Scientist: An exposed leucine on a helix, with a lysine and a glutamate nearby, marks this site on the methylated-DNA-[protein]-cysteine S-methyltransferase DNA binding domain-containing protein from the Microgenomates group. The binder is a nanobody, numbered sequentially along its chain.

Target: MQDQLKQRIIEIVKKIPAGKVATYGQIAEMVGIRDARMVARAISGNEDPEIPCHRLVKADGLLALNYSKGDWREDRKKLLLEGVGFLAERRVDLERSRCEY

Starting nanobody: QVQLQESGGGLVQAGGSLRLSCAASGTIGSDYVDGWYRQAPGKQREWVAGILTDGDSDYADFVKGRFTISRDNAKNTVFLQMNSLKPEDTAVYYCNRRRDLESPEPGPWGKGTQVTVSS

The two are predicted to dock like this:
């Protein structure tokens, strides 16, 4: 069961387009779980470049401390290059850049 | 404040090349992001490539290895070199420049430049 949940989470995350972000809560809702931290655990330590973990943010648009290839500054650079908007150094403009499901 | 003008589009056969230009005028400060986007009929605008003021760049997977973004700071111009063009690259191409603490929308989108790739 948890392996199937992890794979469902990964499949959804892989489809977040460049230039958009999704919140951990959005992914949790899509897979039918209440605890968004389970989404973070499913992708924690990811080394697969096909999984765009930098496109996941906290509920208020804040960049998480993502351990996949560096700190939040690397995620910020990737998102900036993809055209994602920011309201502050570590906060994404969700009104403009949130992926719609 | 920033005015952008795209040019360099046209009709080209598959496998061909085009170089798009984005001339910027006006000022926006020192920390900005330049990007190229495209929109095919009936589809949403999608990100193609981006470049930071320090020269770091990145590309959408569907153009990686075929397209190169660059900037000539003296001319305040951003380029997109498009090689090995495919019919699915057919779209209107837009450039955008924004400060890194702003969203691209409602950023000024120009009229774009049409790229048509025939097979």
């Amino acid at each position: 069961m948890q392996d199937q949940l992890k794979q469902r989470i990964i499949e959804i995350v892989k489809k977040i387009p460049a230039g958009k972000v999704a919140t951990y809560g959005q992914i949790a809702e899509m897979v039918g779980i209440r605890d968004a931290r389970m989404v973070a655990r499913a992708i924690s330590g990811n080394e697969d470049p096909e999984i765009p973990c930098h496109r996941l943010v906290k509920a208020d648009g804040l960049l998480a401390l993502n351990y996949s290839k560096g700190d939040w500054r690397e995620d910020r650079k990737k998102l900036l290059l993809e055209g994602v908007g920011f309201l502050a150094e570590r906060r994404v403009d969700l009104e403009r850049s949130r992926c719609e499901y | 404040q920033v005015q952008l003008q795209e040019s360099g589009g046209g009709l080209v056969q598959a496998g061909g090349s085009l170089r798009l230009s984005c001339a910027a005028s006006g000022t926006i400060g020192s920390d900005y992001v330049d990007g190229w986007y495209r929109q095919a009929p009936g589809k949403q605008r999608e990100w193609v490539a981006g470049i930071l003021t320090d020269g770091d760049s990145d590309y959408a997977d569907f153009v990686k290895g075929r397209f190169t973004i660059s900037r000539d700071n003296a001319k305040n111009t951003v380029f997109l070199q498009m090689n090995s063009l495919k019919p699915e690259d057919t779209a209107v191409y837009y450039c955008n420049r924004r400060r890194d603490l702003e969203s691209p929308e409602p950023g000024p989108w120009g009229k774009g430049t049409q790229v048509t790739v025939s097979s």

How do they meet?

Colleague: Every structure and binding effect here is a computed estimate, not a measurement. That leucine is the target's Leu81, and the binder's framework Trp47 and CDR2 Leu52 rest against it. Binder Arg98 hydrogen-bonds to the target backbone nearby, and the rest of CDR3 runs from target Leu80 toward Arg96.

Scientist: What does tyrosine in place of Asp56, in CDR2, do?

Colleague: It underperforms the starting design in silico. A salt bridge to target Lys77 gives way to packing against Lys77 and Leu81, while binder Asp58 loses its contact with Leu81. A bulky ring may be a poor trade for a small polar group here.

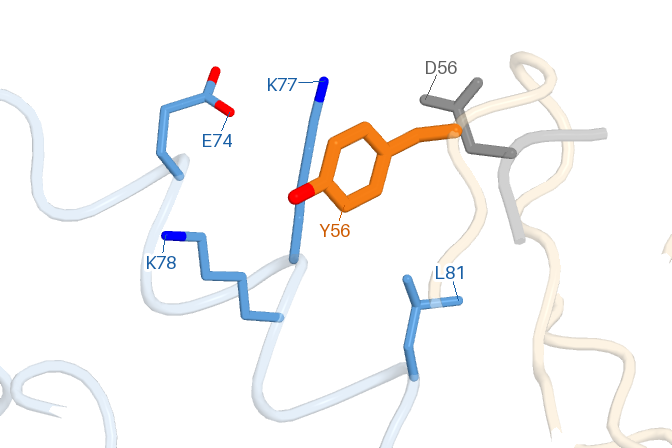
Tyrosine in place of Asp56 near target Lys77 and Leu81, with the old side chain gray, the new one orange and target residues blue. Here and below, any dashes link polar atoms that lie close in one sampled model; the description keeps to bonds found in a majority of the models.

Scientist: And phenylalanine in place of Leu52?

Colleague: That is expected to hurt badly. Leucine nestles against target Lys77 and Leu81, whereas phenylalanine yields no reliable binding pose. Both are hydrophobic, so size and shape probably matter.

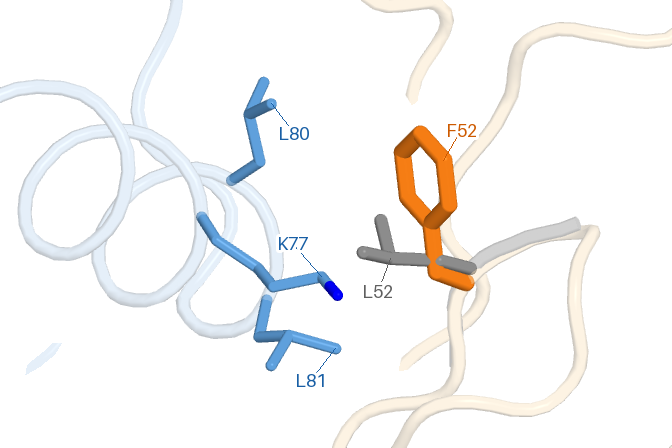
Phenylalanine in place of Leu52, with target Lys77, Leu80 and Leu81.

Scientist: In CDR3, what about glycine in place of Leu101?

Colleague: This candidate outperforms the start in silico and becomes the best design so far. Leucine leans on target Ala88; glycine instead forms a backbone-to-backbone hydrogen bond with target Phe86, though binder Arg98 stops packing on target Gly83. Shedding the side chain plausibly lets the two backbones approach.

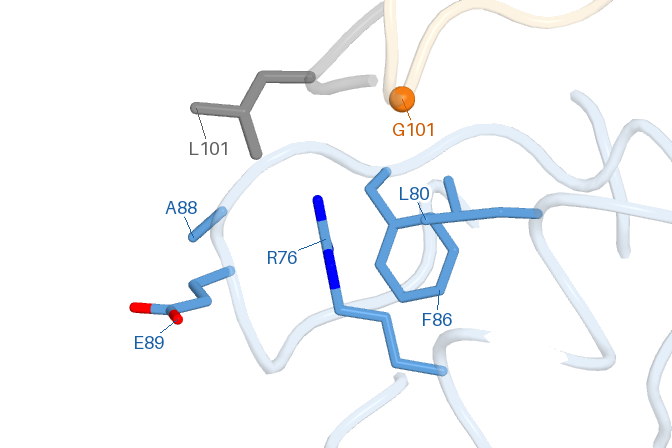
Glycine in place of Leu101, with target Phe86 and Ala88.

Scientist: Next door, how does proline in place of Asp100 fare?

Colleague: It is expected to help, and is kept alongside Gly101. The salt bridge to target Arg76 goes, as does binder Val33's packing on target Leu80, but position 100 still rests on Leu80. Proline's nonpolar ring may suit that leucine better, and may also stiffen the loop.

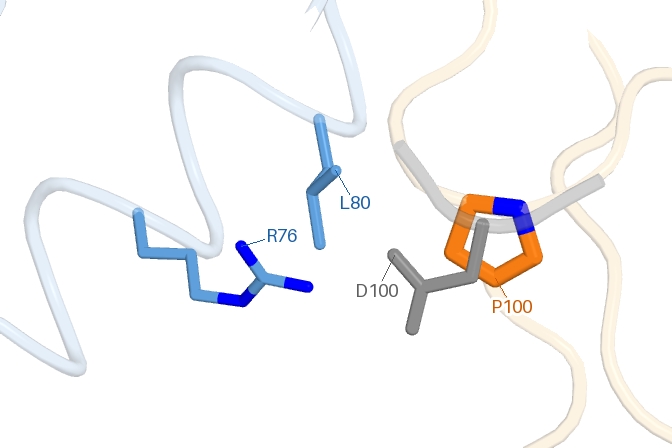
Proline in place of Asp100, with target Arg76 and Leu80.

Scientist: What happens with tyrosine in place of Gly101?

Colleague: In silico, it underperforms the best design so far by a wide margin. Tyrosine hydrogen-bonds to target Arg76 and lies against Phe86 and Glu89, but the backbone bond to Phe86 disappears, and binder Pro104 loses its packing on target Gly83. The new contacts apparently cannot replace the close fit.

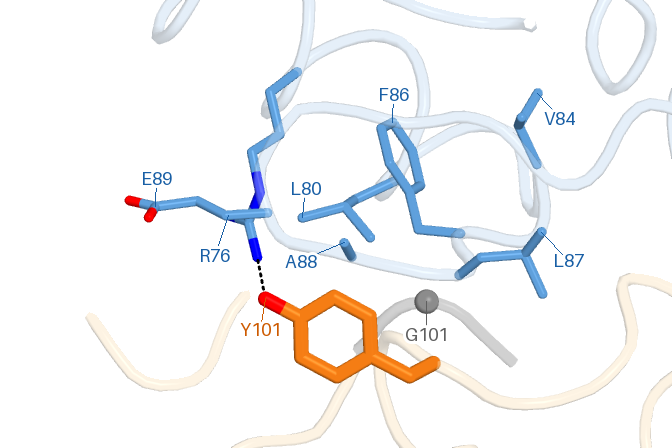
Tyrosine in place of Gly101, with target Arg76, Phe86 and Glu89.

Scientist: Would glutamate in place of Leu52 work?

Colleague: It is expected to hurt severely. Leucine's contacts with target Lys77 and Leu81 give way to no dependable pose at all. Glutamate could in principle pair with the lysine, but this spot seems to need a nonpolar side chain of leucine's shape.

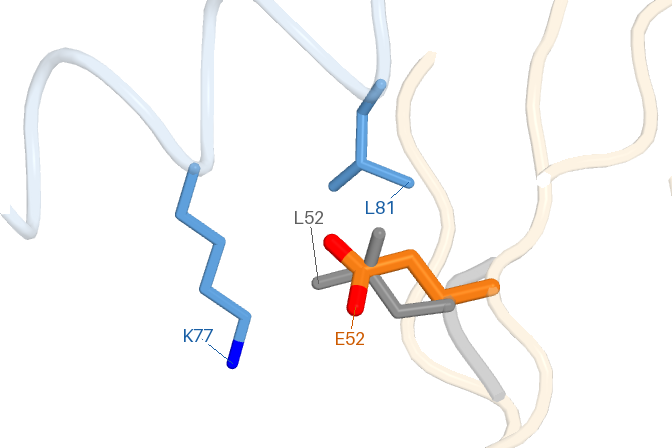
Glutamate in place of Leu52, with target Lys77 and Leu81.

Scientist: And serine in place of Gly29, in CDR1?

Colleague: The prediction is essentially unchanged, so glycine stays. Neither residue makes lasting contact with the target.

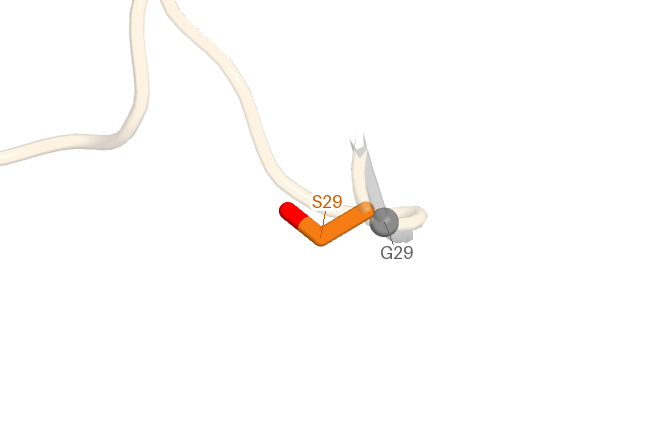
Serine in place of Gly29, with no target residue close enough to draw.

Scientist: How about valine in place of Ile51, in CDR2?

Colleague: It performs about the same in silico and is not adopted. Both branched side chains only graze target Leu81, so one carbon fewer probably matters little.

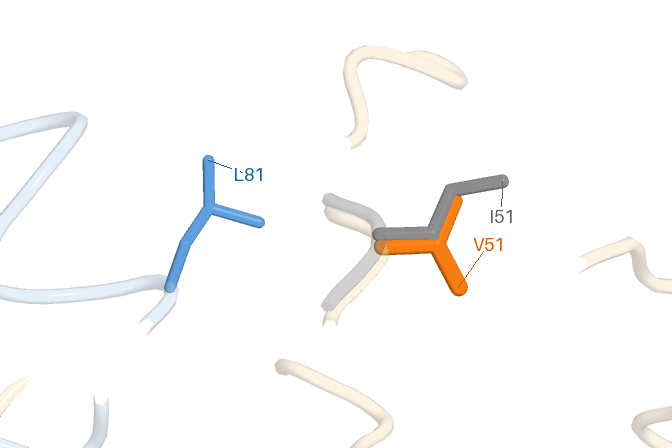
Valine in place of Ile51, with target Leu81.

Scientist: Does methionine in place of Ser57 change anything?

Colleague: It is expected neither to help nor to hurt, and serine remains. Despite its length, methionine merely brushes target Leu81, as serine does.

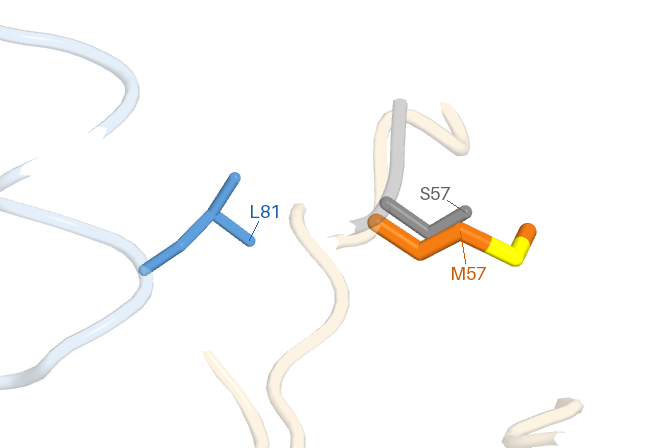
Methionine in place of Ser57, with target Leu81.

Scientist: What about isoleucine in place of Gly101?

Colleague: This candidate underperforms in silico. Isoleucine packs against target Leu87 and Ala88, and the binder shifts. The backbone bond to target Phe86 passes to binder Glu102; binder Val33 and Arg98 regain their packing, but Pro104 leaves target Gly83. Making room for a side chain seems to cost more than it returns.

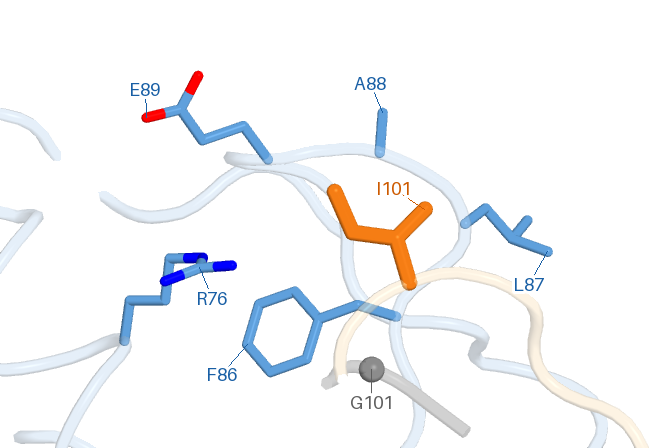
Isoleucine in place of Gly101, with target Phe86, Leu87 and Ala88 and the old binder laid onto the new pose.

Scientist: Further along CDR3, aspartate in place of Glu105?

Colleague: The two are level in silico, so glutamate stays. A faint contact with target Arg96 becomes a hydrogen bond involving backbone, without any predicted benefit.

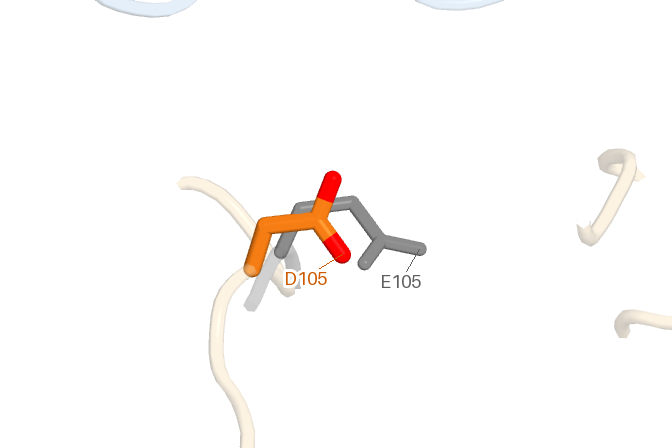
Aspartate in place of Glu105, with no target residue close enough to draw.

Scientist: And glycine in place of Val33, in CDR1?

Colleague: That replacement is expected to hurt greatly, leaving no trustworthy pose. Valine by now only skims target Leu80 and Leu81, so its contacts do not explain the result. It may support the surrounding binder loops.

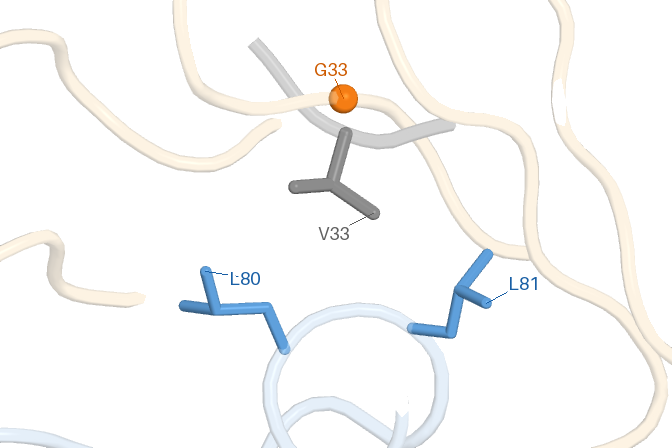
Glycine in place of Val33, with target Leu80 and Leu81.

Scientist: How does glutamate in place of Gly101 do?

Colleague: It underperforms heavily in silico. The backbone bond to target Phe86 is lost, glutamate finds no stable partner, and the pose moves. Binder Arg98 and Glu105 gain contacts, but Asp56 and Pro104 lose their packing. Since leucine, tyrosine and isoleucine also trail glycine, the likely problem is having a sizeable side chain here, whatever its charge.

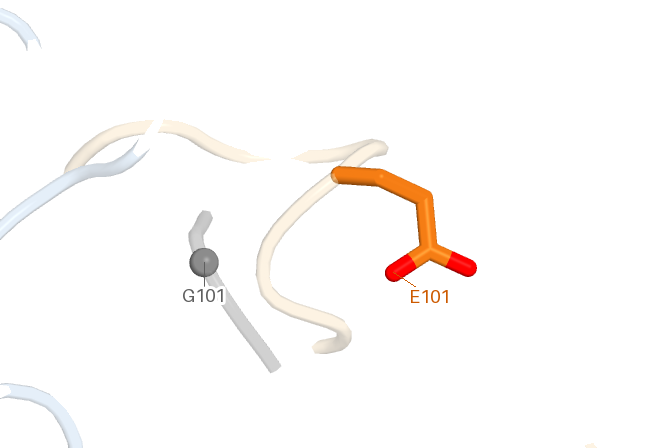
Glutamate in place of Gly101, with the old binder laid onto the new pose and no target residue close enough to draw.

Scientist: What about serine in place of Asp56 together with threonine in place of Ser103?

Colleague: The pair outperforms the best design so far in silico, and both are carried forward. Serine gives up the salt bridge and packing with target Lys77, touching it and Leu81 only lightly. At 103, glancing contacts with target Gly83, Gly85 and Arg96 become packing against Arg96, perhaps through threonine's extra methyl group. Neither replacement can be credited alone.

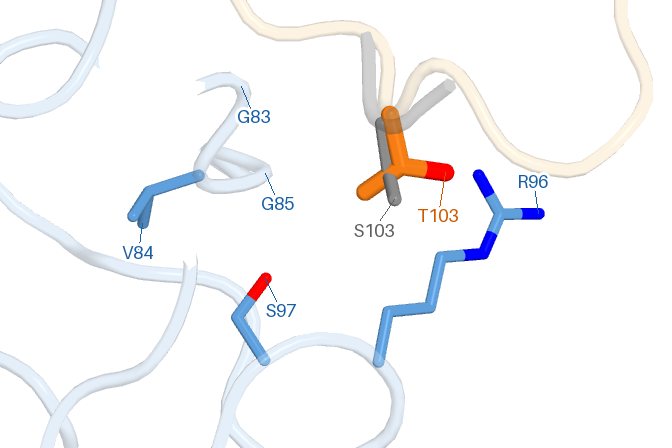
Threonine in place of Ser103, with target Gly83, Gly85 and Arg96.

Scientist: On that background, aspartate in place of Glu105?

Colleague: Again no real difference is expected, and glutamate is retained. It has no consistent target contact here, and aspartate scarcely reaches target Arg96.

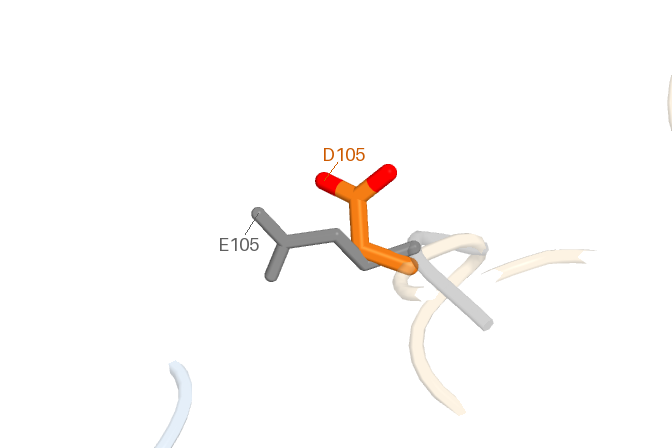
Aspartate in place of Glu105, with no target residue near enough to show.

Scientist: And glycine in place of Asp58, in CDR2, with serine in place of Thr103?

Colleague: Together they are expected to hurt. Glycine removes a negative charge close to target Glu82, which in principle eases repulsion, and hardly touches Leu81. Serine trades the packing on target Arg96 for a backbone bond with Phe86. Either replacement could be responsible.

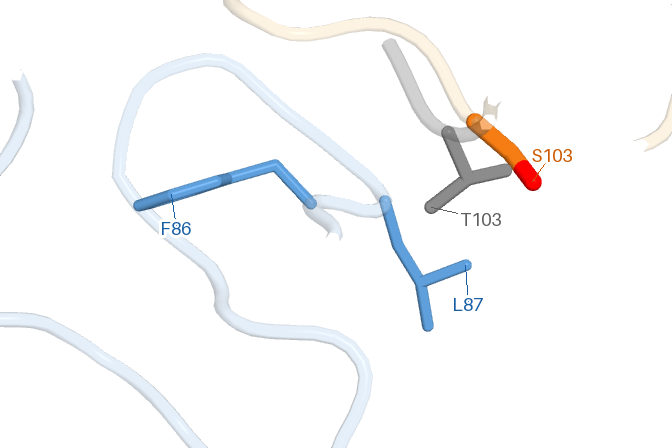
Serine in place of Thr103, with target Phe86 and Leu87 and the old binder laid onto the new pose.

Scientist: What if threonine in place of Ser57 accompanies serine in place of Thr103?

Colleague: That candidate underperforms in silico too. Position 57 still just grazes target Leu81, while 103 slips from packing on target Arg96 to light contact. Binder Ser56 and Asp58 gain packing on target Lys77 and Leu81, respectively. Both pairs that remove Thr103 fall behind, which suggests it matters, though neither isolates it.

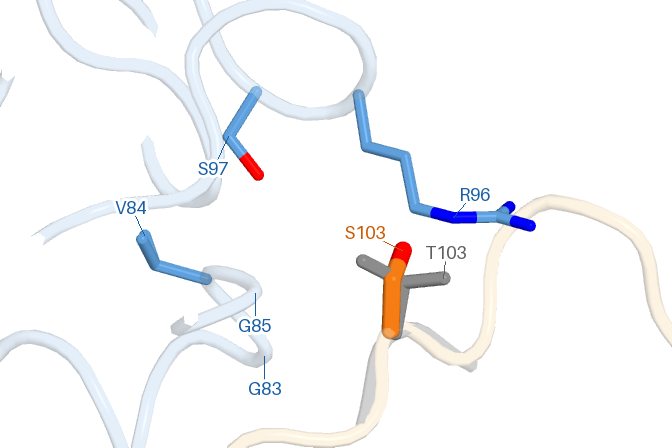
Serine in place of Thr103, with target Gly83, Gly85 and Arg96.

Scientist: And methionine in place of Glu102, in CDR3?

Colleague: It comes out even in silico and is not kept. Glutamate brushes target Gly83, and methionine brushes Gly83 and Val84. Binder Ser56 and Asp58 again pick up packing, to no predicted advantage.

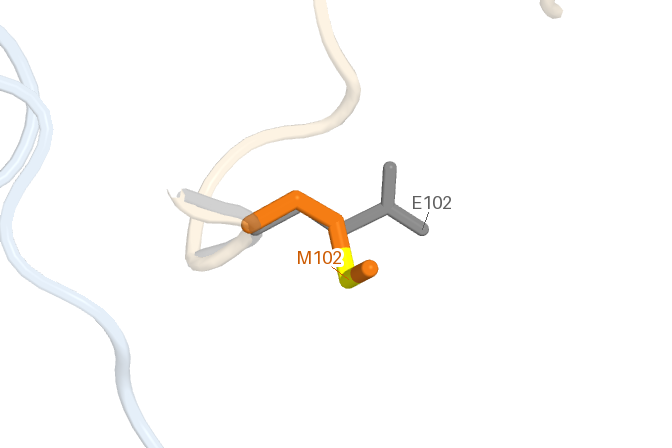
Methionine in place of Glu102, with no target residue close enough to draw.

Scientist: Which design is best overall?

Colleague: The one carrying Ser56, Pro100, Gly101 and Thr103. It far outperforms the start in silico, and its interface is confidently predicted.

Final nanobody: QVQLQESGGGLVQAGGSLRLSCAASGTIGSDYVDGWYRQAPGKQREWVAGILTDGSSDYADFVKGRFTISRDNAKNTVFLQMNSLKPEDTAVYYCNRRRPGETPEPGPWGKGTQVTVSS

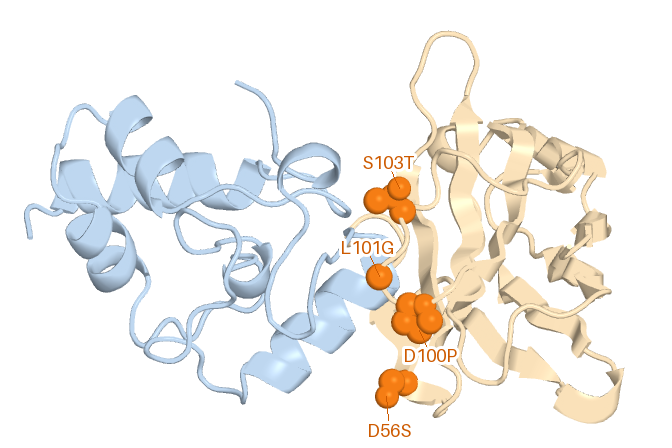
The whole final complex, with the target pale blue, the binder pale orange and side chains that differ from the start as orange spheres.

Scientist: So what does this target want from a binder?

Colleague: The predictions favor a nonpolar grip around target Leu81. Binder Trp47 packs on Ala18, Leu81 and Glu82 and hydrogen-bonds to Leu81's backbone, while Leu52 covers Leu81 and Lys77. Binder Asp54 pairs with target Lys77, and Arg98 bonds to the backbone of Leu80 and Leu81, although no candidate varies Trp47, Asp54 or Arg98.

In CDR3 they favor compact residues: proline at 100 against target Leu80, glycine at 101 for the backbone bond to Phe86, Pro104 on Gly83, and probably threonine at 103 against Arg96. Binder positions 29, 51, 57, 102 and 105 tolerate the single replacements tried. The predictions argue against phenylalanine or glutamate at 52, tyrosine at 56, stripping Val33 to glycine, and any sizeable side chain at 101.